# Editing a minibinder against a DUF1367 family protein

The target is a DUF1367 family protein from Burkholderiaceae.

Target sequence: MPDLSFVVFNPPGHGQPYLVPSSAFDIKSVERLRWKHGDVITSEFRKPRSGPHHRQVFGGLLRFVFEAQERFDTPEALRCFLTLNTSFCIECVDQATGQVLRFPRSWSYREMDETEFKQLKEELLPVILKEFFPHEGIDWLKASVNQQAFMDGLMSFF

Starting binder sequence: SNAAFIQHIFELLVKAGMPLDNIENFLTNHTANVWDQISKEDQEESLKVLEKVKKEIAELKKAQ

Every structure here is predicted, and every binding outcome is inferred from those predictions rather than measured.

## Design 1: N22D

Q: N22, on the binder's second helix, only grazes the target's F133. Does N22D compromise recognition of the target?

A: No, predicted recognition improves greatly, and this becomes the running best. D22 rests against the target's F133, and the binder's M18 gains a contact with the target's L129. Aspartate is about the size of asparagine, so its charge may help settle the neighboring loop, though the contacts do not establish this.

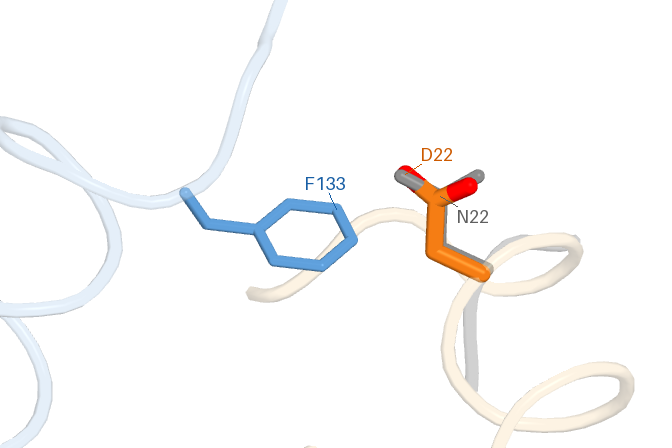
N22D beside the target's F133, with the old side chain gray, the new one orange and the target blue. In every panel, a dashed line is a polar contact in that particular model; the description keeps to bonds found in a majority of the models.

## Design 2: M18W

Q: M18, in the binder's loop, nestles against the target's L129, F133 and M151. Would the binder bind better or worse after M18W?

A: Much worse, the prediction suggests, and no reliable bound pose emerges. Flexible methionine can adapt to this hydrophobic cluster, whereas tryptophan's rigid rings are probably too bulky.

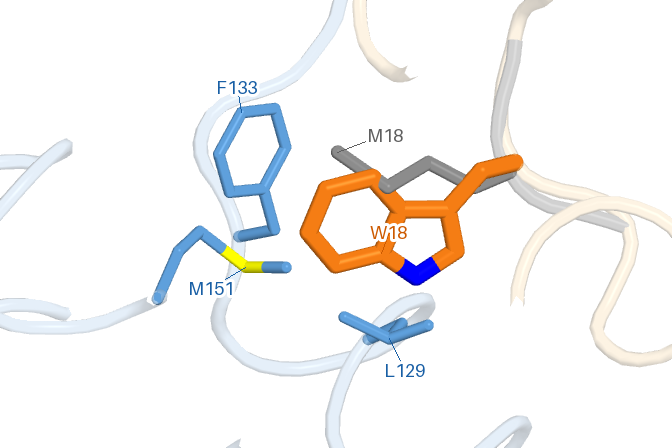
M18W overlaid on the earlier pose, with the target's L129, F133 and M151.

## Design 3: K15Y

Q: K15, on the binder's first helix, lightly touches the target's E122. Would K15Y tighten or loosen the grip?

A: Loosen it sharply in the model, leaving the binder's placement uncertain. So slight a contact hardly explains the loss, although lysine may attract the glutamate even at a distance.

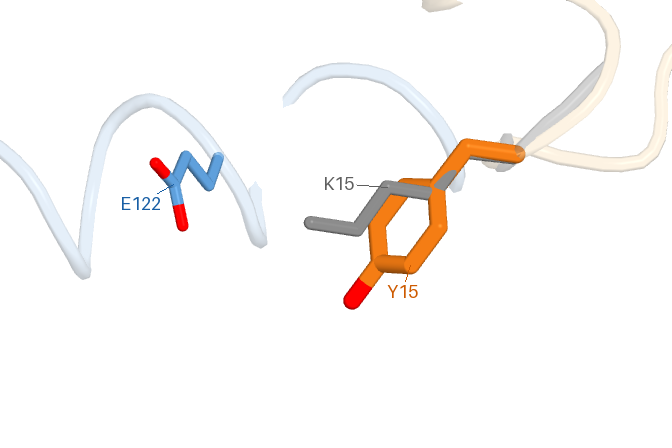
K15Y overlaid on the earlier pose, with the target's E122.

## Design 4: F5P, L13K, A16L

Q: On the first helix, F5 grazes the target's M155, L13 sits against its M151 and M155, and A16 meets its L125 and P126. Verdict on F5P, L13K and A16L?

A: Strongly detrimental to predicted binding, with no convincing complex. Each edit is suspect: proline can disrupt the helix, lysine brings charge into a greasy patch, and leucine needs more room than alanine.

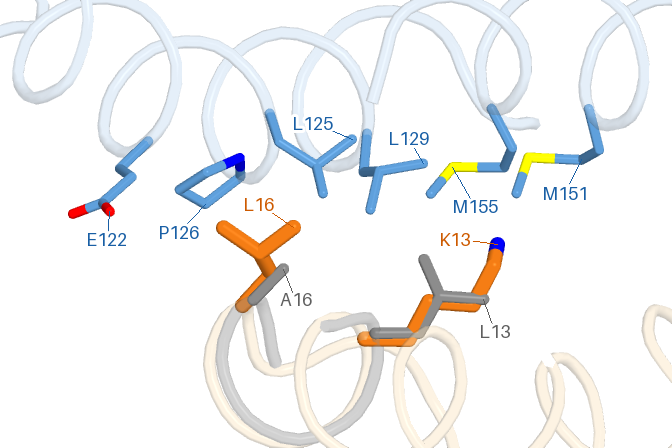
L13K and A16L on the earlier pose, near the target's L125, P126, M151 and M155.

## Design 5: N25L, N29S, H30K

Q: On the second helix, N25 brushes the target's Q148, N29 hydrogen-bonds to it, and H30 bonds to the target's D152. Could N25L, N29S and H30K boost binding?

A: No, predicted binding falls steeply, and the pose is unresolved. Shorter serine and longer lysine may both miss the original hydrogen bonds, but the edits' effects cannot be separated.

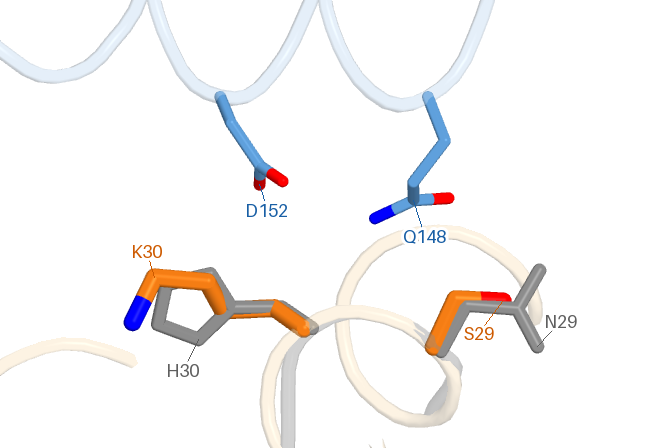
H30K and N29S on the earlier pose, with the target's Q148 and D152.

## Design 6: H8E, L13R, N33F

Q: The binder's H8 hydrogen-bonds to the target's F158 backbone, L13 contacts its M151 and M155, and N33 skims its Q148 and D152. Do H8E, L13R and N33F compromise recognition?

A: Yes, predicted recognition suffers badly, with no dependable pose. Arginine may be costly to bury against methionines, and glutamate lacks histidine's ability to donate a hydrogen bond.

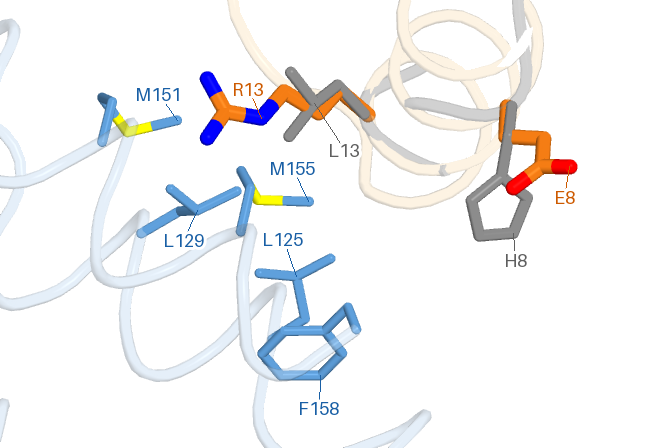
L13R and H8E on the earlier pose, near the target's M151, M155 and F158.

## Design 7: H8I, A16L, F26Q

Q: The binder's H8 bonds to the target's F158 backbone, and A16 meets its L125 and P126. F26 covers the target's Q148, M151, D152 and M155, with a backbone hydrogen bond to Q148. Is binding better or worse after H8I, A16L and F26Q?

A: Far worse by prediction, and no clear pose remains. Losing the broad aromatic contact is one plausible cause, alongside crowding at position 16 and a missing hydrogen bond at 8.

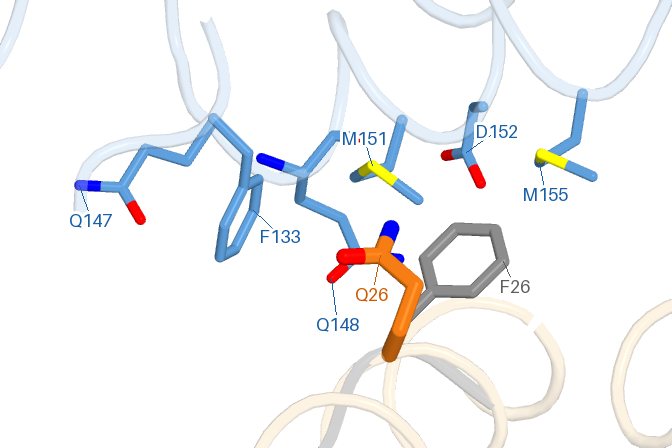
F26Q on the earlier pose, near the target's Q148, M151, D152 and M155.

## Design 8: I9H, F26Y, N29H

Q: The binder's I9 leans on the target's M155, F26 covers the patch around its M151 and D152, and N29 bonds to its Q148. Would I9H, F26Y and N29H tighten or loosen the grip?

A: Tighten it, as modelled, and all three join N22D in the running best. H9 keeps the M155 contact and hydrogen-bonds to that residue's backbone. Y26 retains phenylalanine's contacts and adds a bond to D152, while H29 lies against Q148 without the old bond. The binder's F5 and L12 also settle onto the target's M155 and L125, respectively. Adding polar bonds while preserving packing probably helps, though no single edit can take the credit.

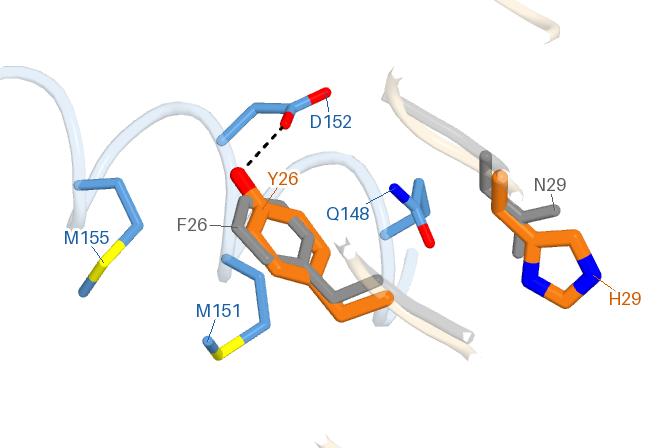
F26Y and N29H with the target's Q148, M151, D152 and M155.

## Design 9: L12M, L13P, K15M

Q: The binder's L12 contacts the target's L125 and F158, L13 meets its M151 and M155, and K15 grazes its E122. Verdict on L12M, L13P and K15M?

A: Highly detrimental in the prediction, which cannot place the binder reliably. A mid-helix proline likely distorts the binding face, and losing the charge at position 15 may add to the damage.

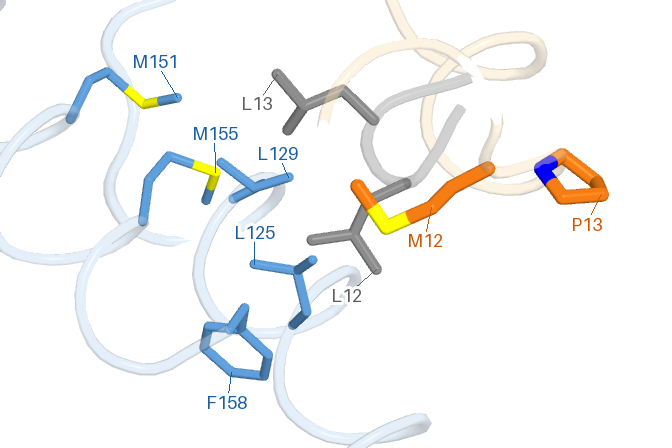
L12M and L13P on the earlier pose, near the target's L125, M151, M155 and F158.

## Design 10: A16Y, M18I, H30S

Q: The binder's A16 touches the target's L125 and P126, M18 lies against its L129, F133 and M151, and H30 bonds to its D152. Could A16Y, M18I and H30S boost affinity?

A: No, expected affinity drops heavily, with no settled pose. Tyrosine may be too large, branched isoleucine a poor fit, and serine too short to reach its partner.

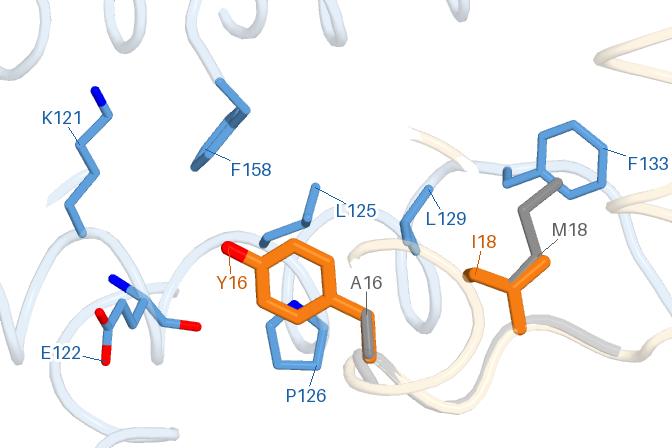
A16Y and M18I on the earlier pose, near the target's L125, P126, L129 and F133.

## Design 11: L13E, D22L, H30R

Q: The binder's L13 rests on the target's M151 and M155, D22 meets its F133, and H30 bonds to its D152. Do L13E, D22L and H30R compromise recognition?

A: Yes, severely in the model, and the complex becomes uncertain. Placing glutamate against methionines is probably costly, and the helpful D22 disappears as well.

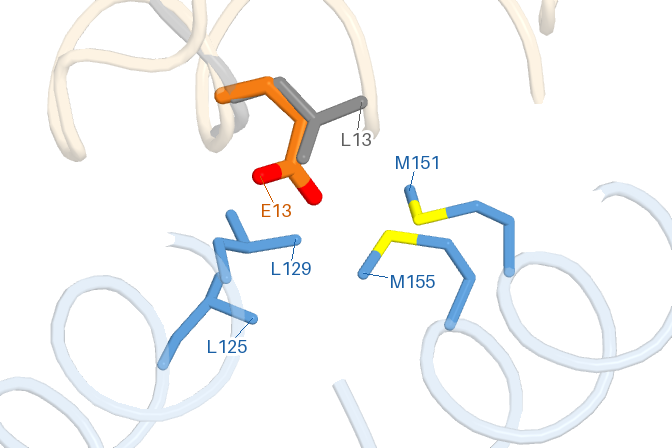
L13E on the earlier pose, with the target's L125, L129, M151 and M155.

## Design 12: Y26Q

Q: The binder's Y26 lies across the target's M151 and M155 and bonds to its Q148 and D152. Would binding be better or worse after Y26Q?

A: Much worse, as computed, with no trustworthy pose. Glutamine can still form hydrogen bonds, so this lone edit suggests that the ring's packing surface is what matters.

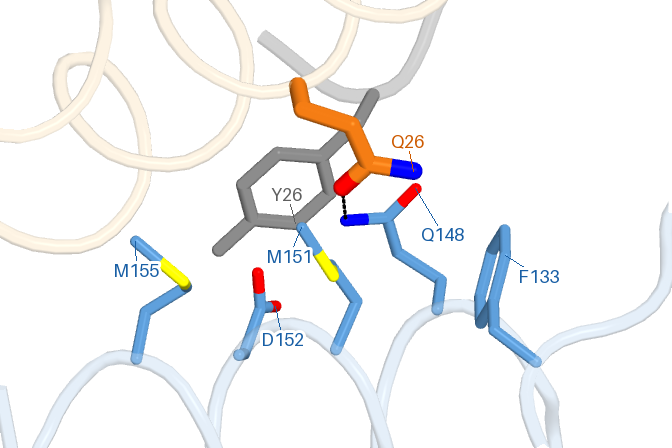
Y26Q with the target's F133, Q148, M151, D152 and M155.

## Design 13: F5I, A16E, D22N

Q: The binder's F5 contacts the target's M155, A16 its L125 and P126, and D22 its F133. Would F5I, A16E and D22N tighten or loosen the grip?

A: Loosen it greatly, by prediction. I5 finds no stable partner, E16 keeps only P126, and N22 still meets F133. The binder's Y26 also loses its hold on the target's Q148 and its bond to D152. Glutamate may nudge the binder out of position, and undoing N22D probably contributes.

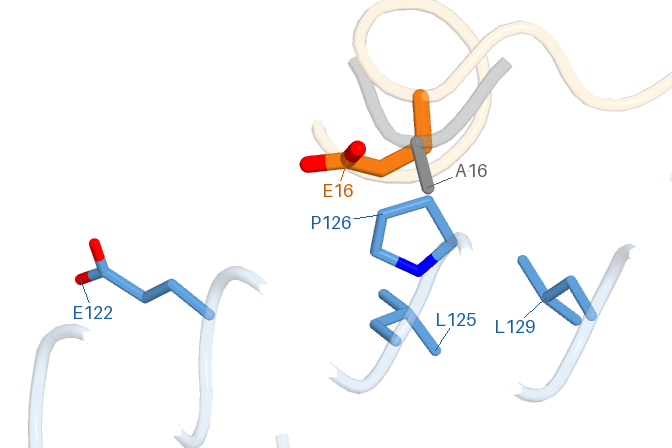
A16E with the target's E122, L125, P126 and L129.

## Design 14: K15H, A16W, Y26V

Q: The binder's K15 brushes the target's E122, A16 meets its L125 and P126, and Y26 spans its Q148, M151, D152 and M155. Verdict on K15H, A16W and Y26V?

A: Very detrimental to modelled binding, without a credible pose. Likely causes include too much bulk at position 16 and too little at 26.

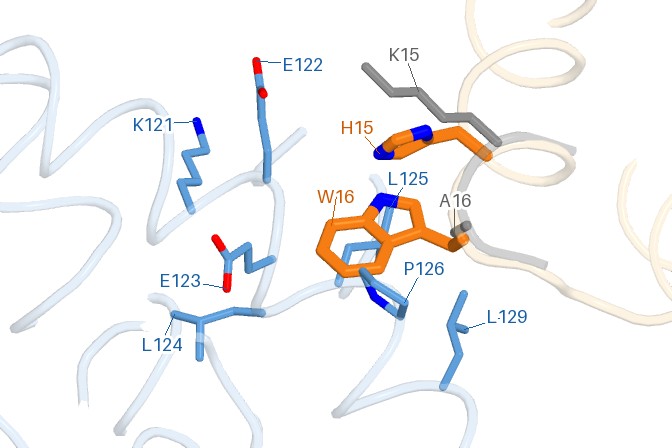
A16W and K15H on the earlier pose, near the target's E122, L125 and P126.

## Design 15: A16L

Q: The binder's A16 sets its methyl group against the target's L125 and P126. Could A16L alone boost binding?

A: No, predicted binding is far weaker. L16 touches the same residues, but the binder's L12 loses contact with the target's F158. The larger side chain may act as a wedge, propping the first helix away.

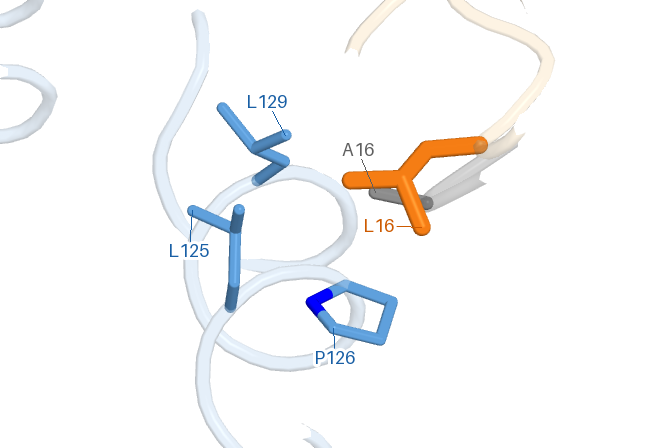
A16L with the target's L125, P126 and L129.

## Design 16: Y26H

Q: The binder's Y26 presses on the target's Q148, M151, D152 and M155. Does Y26H compromise recognition?

A: Yes, computed recognition deteriorates sharply, leaving no well-defined pose. Histidine is aromatic too, but is probably too small and polar to cover the methionines as phenylalanine and tyrosine do.

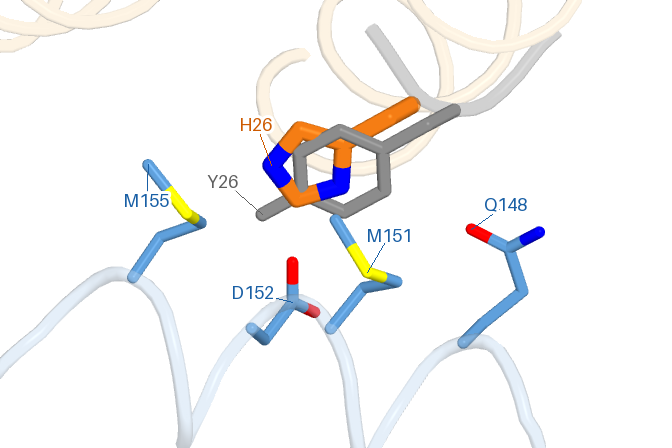
Y26H with the target's Q148, M151, D152 and M155.

## Design 17: F5M, H8K, H29K

Q: The binder's F5 touches the target's M155, H8 bonds to its F158 backbone, and H29 rests on its Q148. Is binding better or worse after F5M, H8K and H29K?

A: Better, the prediction says, and all three enter the running best. K8 and K29 preserve the histidines' contacts, while M5 has no consistent partner. The binder's L12 loses the target's L125 and F158, and Y26 loses its bond to D152, so the contacts do not explain the gain. Added positive charge might suit nearby acidic groups on the target.

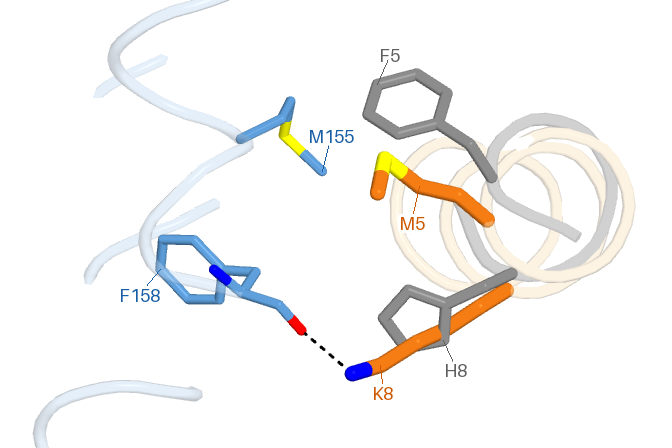
H8K and F5M with the target's M155 and F158.

## Design 18: L13K, Y26R, N33D

Q: The binder's L13 and Y26 share the target's M151 and M155, while N33 skims its Q148 and D152. Would L13K, Y26R and N33D tighten or loosen the grip?

A: Loosen it drastically in the model, which finds no secure placement. Charged side chains likely fare poorly on the methionine patch, and D33 may repel the target's D152.

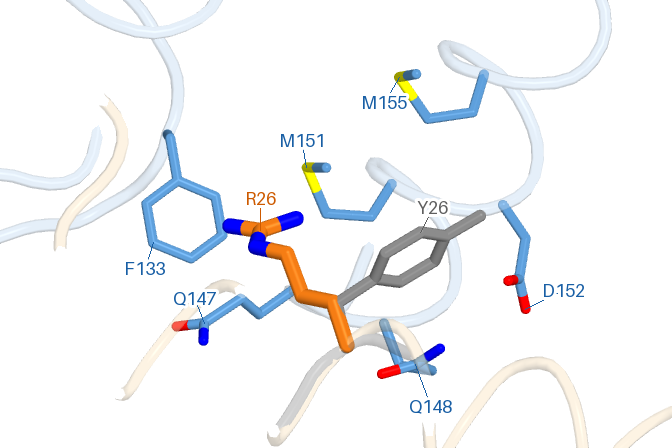
Y26R on the earlier pose, near the target's Q148, M151, D152 and M155.

## Design 19: L13W, N25Y, Y26Q

Q: The binder's L13 and Y26 cover the target's M151 and M155, and N25 just reaches its Q148. Verdict on L13W, N25Y and Y26Q?

A: Strongly detrimental to expected binding, with the pose in doubt. Y26Q is already harmful alone, and the rings added at positions 13 and 25 do not rescue it.

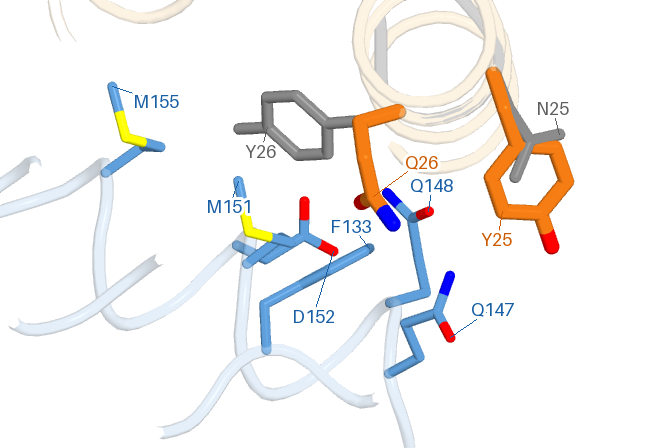
Y26Q and N25Y on the earlier pose, near the target's Q147, Q148, M151 and M155.

## What this target wants from a binder

The overall best is design 17, carrying F5M, H8K, I9H, N22D, F26Y and N29K relative to the start. It is predicted to bind far better than the starting binder, with a confidently modelled interface.

Final sequence: SNAAMIQKHFELLVKAGMPLDDIENYLTKHTANVWDQISKEDQEESLKVLEKVKKEIAELKKAQ

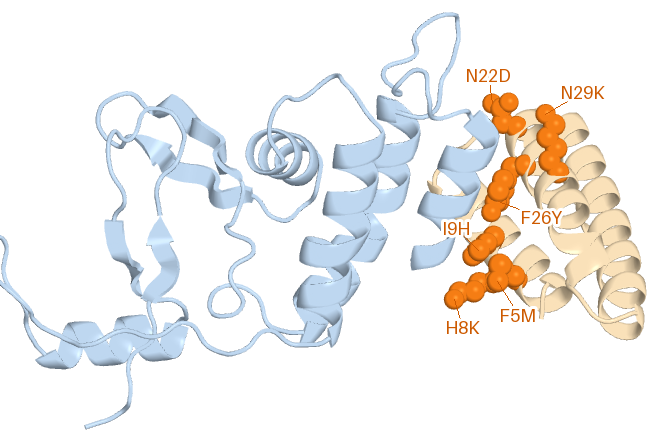
The final complex, with the target pale blue, the binder pale orange and side chains that differ from the start as orange spheres.

The predictions favor a closely fitted hydrophobic center. Binder position 26 calls for tyrosine or phenylalanine over the target's M151 and M155. Position 16 suits a small alanine against the target's L125 and P126, and position 18 a flexible methionine against its L129, F133 and M151. Leucine looks preferable at 13, although it is only ever replaced alongside other edits.

Around that center, the predictions favor polar residues. Aspartate at 22 and lysine at 15 each have support from a lone edit. With less direct evidence, the binder's K8 and H9 suit the backbone of the target's F158 and M155, while K29 and H30 suit its Q148 and D152.

The predictions argue against enlarging position 16, putting tryptophan at 18 or tyrosine at 15, and trading the ring at 26 for a smaller or more polar side chain. Charge or proline at 13 is probably best avoided too.